Engineer: The target is the VapC9 PIN-like domain-containing protein from Nitrososphaerota.

Target sequence: MVEVICDTSFLIHLATRKIKNMDSINTEIGQIQFVVPSAVLNELKKLSKSQKKKQDAITTLEFARNLKTTQMSGKFADQAIIERVRKRGGIIATVDNELKNKIKSLNGSVMSFSNDKIVLES

Starting minibinder: DRRERRQRLENAVQFAGFMLQNSQPPSAADMLASALERYYDVDDPEDEEVFQTAFNELAQALGDSPSAKRLLESIKEVLRRRRRRRR

Predicted complex (target, then binder):
Amino acid sequence: MVEVICDTSFLIHLATRKIKNMDSINTEIGQIQFVVPSAVLNELKKLSKSQKKKQDAITTLEFARNLKTTQMSGKFADQAIIERVRKRGGIIATVDNELKNKIKSLNGSVMSFSNDKIVLES
Amino acid sequence: DRRERRQRLENAVQFAGFMLQNSQPPSAADMLASALERYYDVDDPEDEEVFQTAFNELAQALGDSPSAKRLLESIKEVLRRRRRRRR
């Protein structure tokens, strides 16, 4: 079973939207486990106190309580994820094109959404 | 609101199914229990249908072990508590 590290944007999408291939990920991609960096949880807490994305953040925090948390050093989620990939590689789930490009440049793997499906891009 | 709440219930149910497929049965049970606590509307028969389908799938995947029975009973207790409170 392979761990997939989620950034904030991917986790919100995972928690709040319909995903067409959720029940076939094992056959299309493989056996995976989504894990949540501590920095991502901290970002969601800040968003849960904001006016705009408050409800999505609350929903996502409640959803994430049932997911494994992974500790990462650093204040900012993107920087922590980039350092983890630089040191140990891995699969990062994100919808942010800038983060995708950075992960790919470090020979990491990117999971994202395409046409309401979870896809492994590299 | 009713649509949003149902969507959140359905998402959690779908993700519990994913957890079962990825060898995480206790996590799947916890996900379903959490969804009942937060999103289930006792007066909405469509929510009952969504729950019952998910519960049956979980029960089939867990089998008949004593630990499976304890997990399923904990979910049933959440539902009983929700029904007693009524909105």

Analyst: All structures and binding effects here are model predictions, and experiments could show something different.

Engineer: With the starting design as the template, what does F18I in the binder's first helix do?

Analyst: It is expected to hurt badly. The binder's Phe18 rests against the target's Met22, Ile25, Ile32 and Phe34, and with isoleucine the model finds no reliable binding arrangement. Isoleucine is hydrophobic too, but its shorter, branched shape probably cannot fill the ring's place.

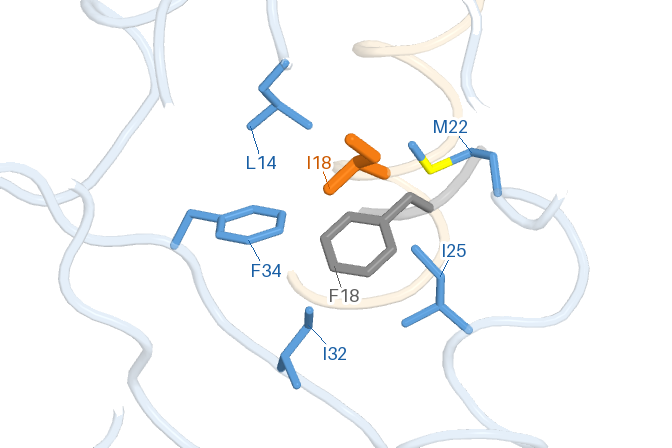
F18I, with the old side chain in gray, the new one in orange, and the target's Leu14, Met22, Ile25, Ile32 and Phe34 in blue. Here and below, any dashes link polar atoms that lie close in one sampled model; the description keeps to bonds found in a majority of the models.

Engineer: What about Y39N, in the second helix?

Analyst: Predicted binding stays about level. The binder's Tyr39 hydrogen-bonds to the target's Glu62, while asparagine keeps no lasting contact, so that bond seems dispensable.

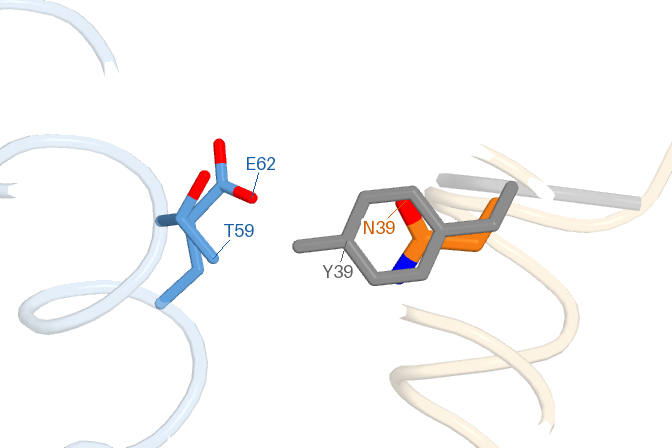
Y39N beside the target's Thr59 and Glu62.

Engineer: How does F18D fare?

Analyst: This mutation is expected to hurt severely, and the complex can no longer be modelled with confidence. Aspartate removes the ring and brings a charge to the target's nonpolar patch around Ile25 and Phe34, where shedding water would likely be costly.

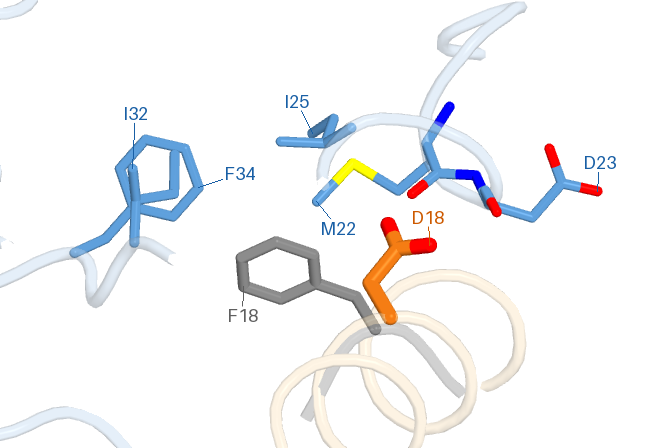
F18D laid onto the template's pose, near the target's Met22, Asp23, Ile25, Ile32 and Phe34.

Engineer: And A33V, in the second helix?

Analyst: It is expected to make little difference. Neither alanine nor valine at this binder position stays in touch with the target, so the added bulk has nothing there to grip.

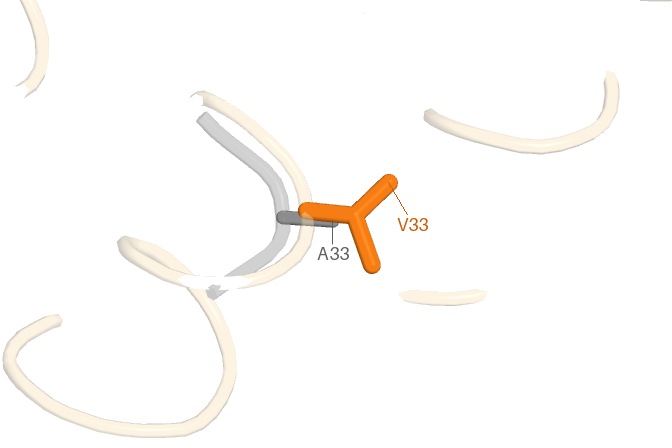
A33V, with no target residue near enough to draw.

Engineer: What happens with F15W, in the first helix?

Analyst: Tryptophan is expected to hurt. The binder's Phe15 nestles among the target's Leu14, Met22, Phe34, Phe63 and Leu67. The larger ring adds a hydrogen bond to the Leu14 backbone but loses Leu67. The binder's Arg8 also stops packing against target Thr59, and its Gln21 loses hydrogen bonds to target Asp23 and Asn26. The extra bulk may shift the whole helix.

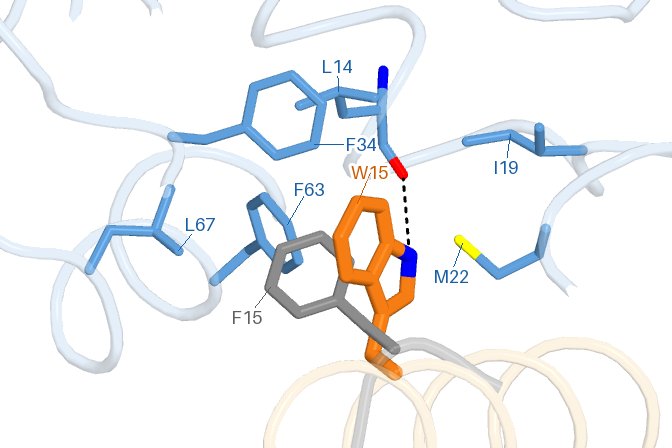
F15W among the target's Leu14, Ile19, Met22, Phe34, Phe63 and Leu67.

Engineer: What does N22W do at the end of that helix?

Analyst: The mutation is expected to hurt. Like the binder's Asn22, tryptophan hydrogen-bonds to the backbone of target Ile32, and it adds packing against that residue, Met1, Gln33, Phe34 and Leu67. Nearby, the binder's Gln21 trades its bonds to target Asp23 and Asn26 for a different one to Asn26. That rearrangement may be a cost, but the contacts give no clear explanation.

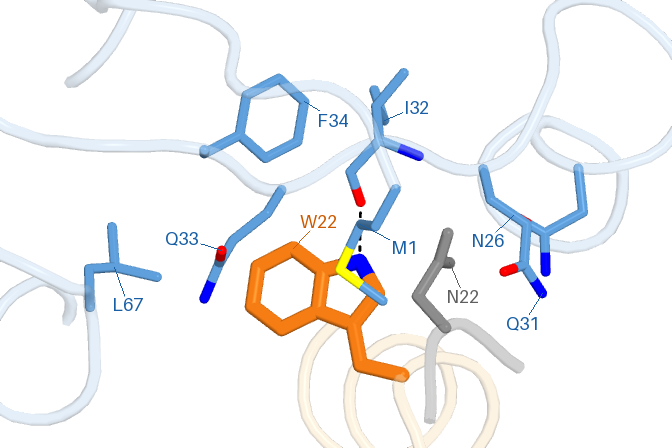
N22W with the target's Met1, Asn26, Gln31, Ile32, Gln33, Phe34 and Leu67.

Engineer: How about F15E?

Analyst: Glutamate is expected to hurt a great deal, leaving no dependable placement for the binder. The target's leucines, methionine and phenylalanines around this position suit an aromatic ring and offer a carboxylate little in exchange for its lost water.

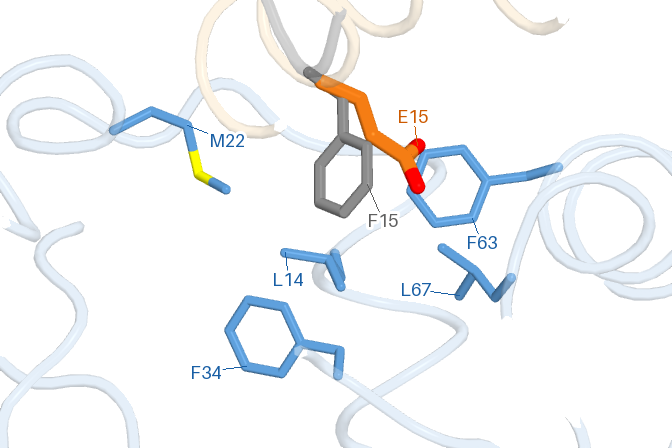
F15E overlaid on the template's pose, among the target's Leu14, Met22, Phe34, Phe63 and Leu67.

Engineer: What comes of Q7D, early in the first helix?

Analyst: No real change in binding is expected. The binder's Gln7 only grazes the target's Thr16, Arg17 and Lys18. Aspartate packs against Lys18 and forms a salt bridge with it. The binder's Glu10 pairs with that lysine too, and its Asn11 gains a bond to the target's Leu14 backbone. Perhaps water competes too well for these polar groups to bring a net gain.

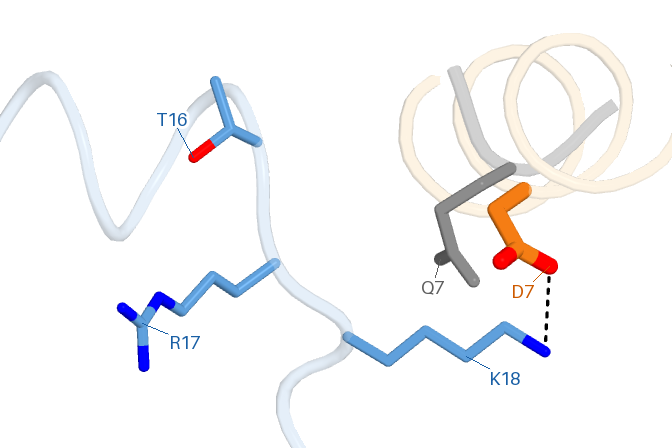
Q7D near the target's Thr16, Arg17 and Lys18.

Engineer: And Y39R?

Analyst: Arginine here is expected to hurt. It replaces the tyrosine's hydrogen bond to target Glu62 with a salt bridge and adds a hydrogen bond to target Thr59. Those contacts look favorable and do not account for the result. One possibility is repulsion from the binder's neighboring Arg38, which already pairs with Glu62.

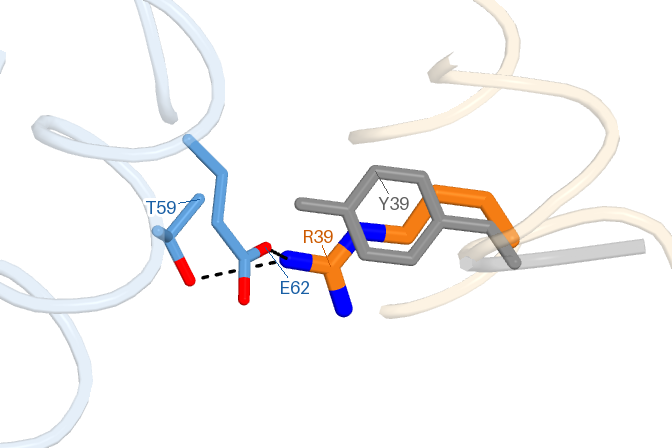
Y39R alongside the target's Thr59 and Glu62.

Engineer: Where does F15S leave the binder?

Analyst: It is expected to hurt greatly, and no convincing complex emerges. Small, polar serine would leave the space between the target's Leu14, Phe34 and Phe63 mostly empty. Since it is uncharged, losing the ring's packing appears damaging enough by itself.

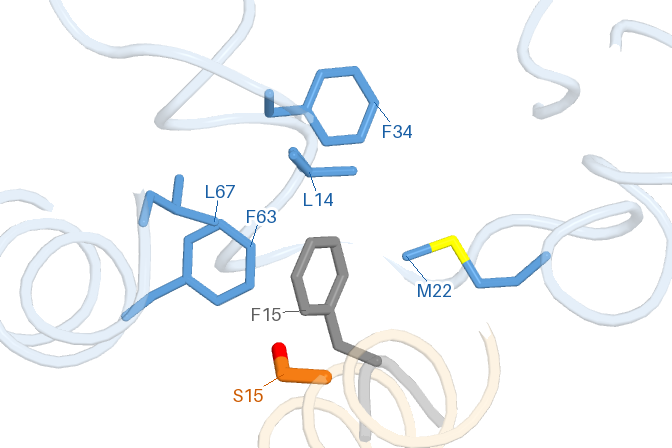
F15S with the target's Leu14, Met22, Phe34, Phe63 and Leu67.

Engineer: What is the prediction for F18A?

Analyst: Alanine is expected to hurt sharply, with the binder's position again uncertain. It suits a helix, but a methyl group cannot span the target's Met22, Ile25, Ile32 and Phe34. Together with isoleucine and aspartate, it suggests that this site needs a large, flat, nonpolar side chain.

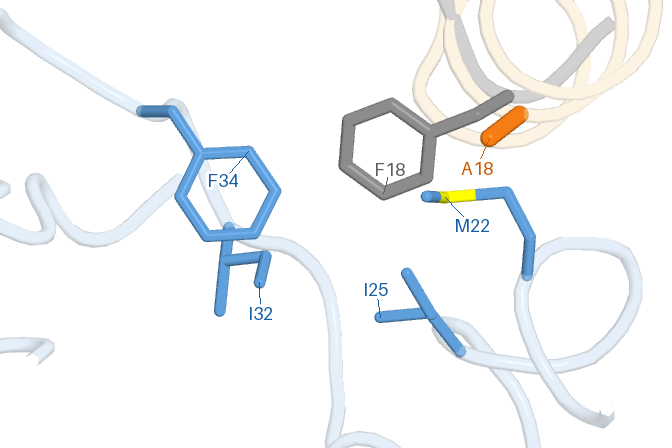
F18A facing the target's Met22, Ile25, Ile32 and Phe34.

Engineer: What about S23V, in the loop after the first helix?

Analyst: This mutant is expected to hurt binding badly. The binder's Ser23 merely brushes the target's Met1, yet with valine the model cannot settle on a bound arrangement. So faint a contact does not explain that. Serine may support a turn out of the helix that branched valine tolerates poorly.

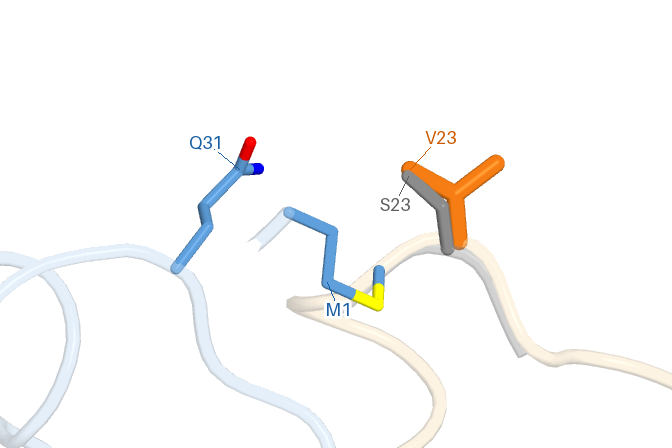
S23V near the target's Met1 and Gln31.

Engineer: How does R8Y, in the first helix, compare?

Analyst: It is expected to help, and it becomes the template. The binder's Arg8 packs against target Thr59 and hydrogen-bonds to it. Tyrosine lies across the target's Thr16, Gln55 and Thr59 and hydrogen-bonds to Asp56. A broad ring with a polar tip plausibly suits this partly polar surface. The binder's Tyr39 loses its bond to target Glu62, which already seemed expendable.

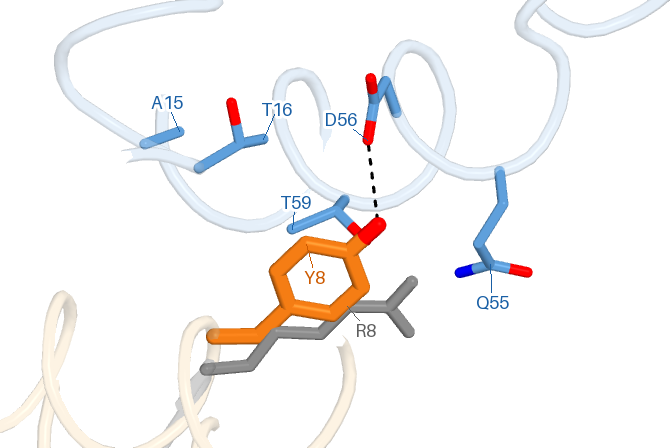
R8Y with the target's Ala15, Thr16, Gln55, Asp56 and Thr59.

Engineer: With Tyr8 in the binder, what does Q21R do?

Analyst: Binding is expected to be much the same. The binder's Gln21 hydrogen-bonds to the backbone of target Asp23 and, through its own backbone, to target Asn26. Arginine bonds to the target's Met22 backbone, leans on Asp23, and makes its backbone bond to target Gln31 instead. One set of polar contacts seems to stand in for the other.

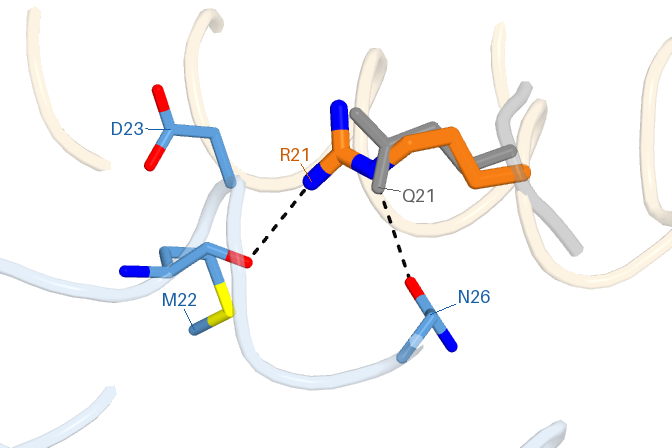
Q21R beside the target's Met22, Asp23 and Asn26.

Engineer: And A12F, midway along the first helix?

Analyst: Phenylalanine is expected to help greatly, so this mutant is the new template. The binder's Ala12 has no persistent contact, whereas the ring reaches the target's Thr59, Glu62 and Phe63. It probably fills unused space and extends the hydrophobic contact around binder Phe15. The binder's Ser34 also gains a hydrogen bond to target Asn66, and its Tyr39 packs against Thr59. Binder Glu4 ends up near the like-charged target Asp56, but the mutant comes out well ahead regardless.

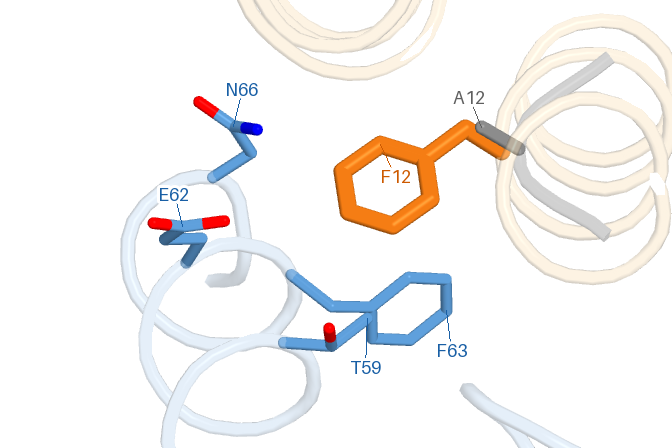
A12F with the target's Thr59, Glu62, Phe63 and Asn66.

Engineer: What happens if Y8R restores the original residue on this template?

Analyst: The reversal is expected to be roughly neutral. Arginine gives up the tyrosine's packing against target Thr16 and Gln55, but forms a salt bridge with Asp56 and both packs against and hydrogen-bonds to Thr59. Tyrosine's advantage thus appears to depend on context, fading once the binder has Phe12. The template keeps Tyr8.

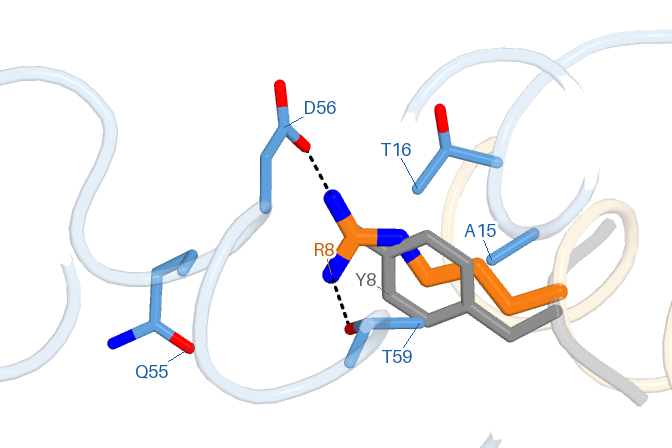
Y8R near the target's Ala15, Thr16, Gln55, Asp56 and Thr59.

Engineer: How does R38I fare in the second helix?

Analyst: Isoleucine is expected to hurt heavily. The binder's Arg38 lies against the target's Glu62 and forms a salt bridge with it. Isoleucine preserves the packing but cannot pair with the charge, which is the likeliest cause. Farther away, the binder's Asn22 also loses touch with target Met1.

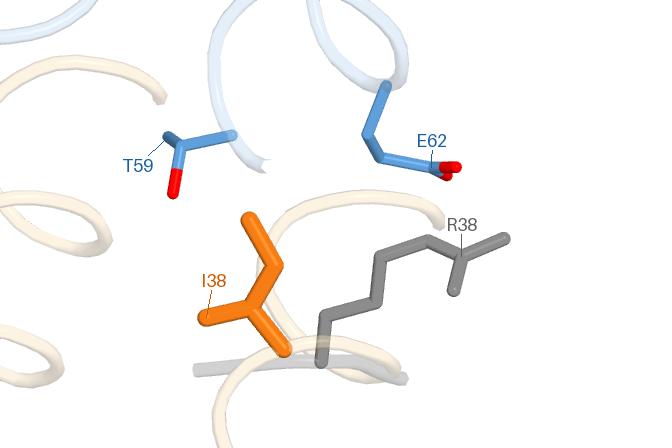
R38I facing the target's Thr59 and Glu62.

Engineer: What about Y39L next door?

Analyst: It is expected to have little effect. In this template the binder's Tyr39 packs against and hydrogen-bonds to target Thr59, while leucine holds no regular contact. As with asparagine, the tyrosine's contacts seem easy to spare.

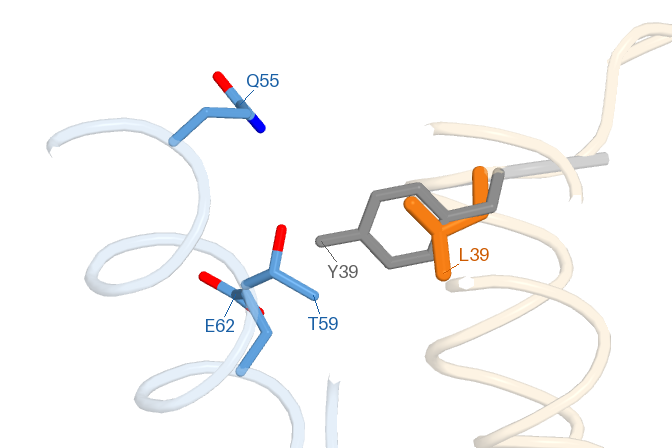
Y39L with the target's Gln55, Thr59 and Glu62.

Engineer: And N11Q, in the first helix?

Analyst: Predicted binding is essentially unchanged. The binder's Asn11 hydrogen-bonds to the backbone of the target's Leu14, Ala15 and Arg17 and packs against Ala15 and Thr16. Glutamine keeps all of this except the Ala15 bond, so the longer amide appears to do much the same job. Elsewhere, binder Asp30 meets target Asn66, and binder Asn22 drifts from target Met1.

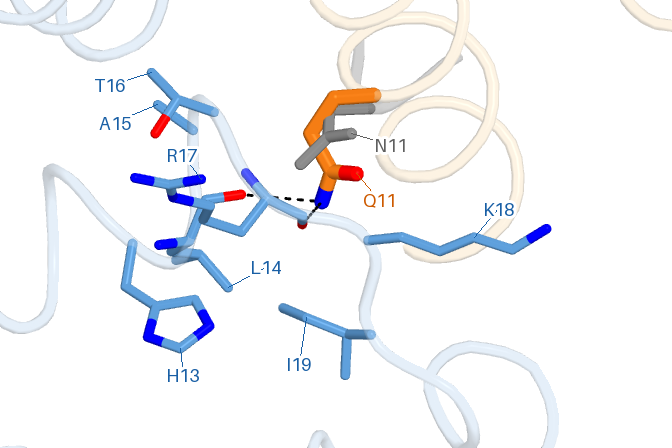
N11Q along the target's stretch from His13 to Ile19.

Engineer: Which design comes out best overall?

Analyst: The template carrying R8Y+A12F. Its interface is modelled with confidence, and it is predicted to bind far better than the starting design.

Final minibinder: DRRERRQYLENFVQFAGFMLQNSQPPSAADMLASALERYYDVDDPEDEEVFQTAFNELAQALGDSPSAKRLLESIKEVLRRRRRRRR

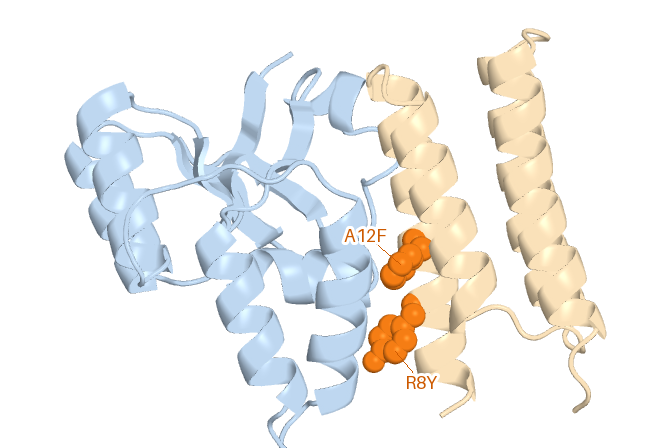
The final complex, with the target in pale blue, the binder in pale orange, and the side chains changed by R8Y+A12F as orange spheres.

Engineer: What does this target want from a binder?

Analyst: The predictions favor a row of phenylalanines on one face of the first helix. Binder Phe12 covers the target's Thr59, Glu62 and Phe63, Phe15 sits among its Leu14, Met22, Phe34, Phe63 and Leu67, and Phe18 rests on its Met22, Ile25, Ile32 and Phe34. Fit seems to matter as well as hydrophobicity, since tryptophan at binder position 15 and isoleucine at 18 both fall short. Small or acidic residues at either position are strongly disfavored.

Around that core, the predictions favor the binder's Arg38 as a positive partner for target Glu62, and Ser23 over valine in the binder's loop. Binder position 8 takes tyrosine or, with Phe12 present, arginine, and position 11 takes either amide against the target's backbone. Positions 7, 21 and 33 tolerate the replacements tried, and 39 accepts asparagine or leucine. Avoid arginine at binder position 39 and tryptophan at 22, both of which add contacts yet weaken predicted binding.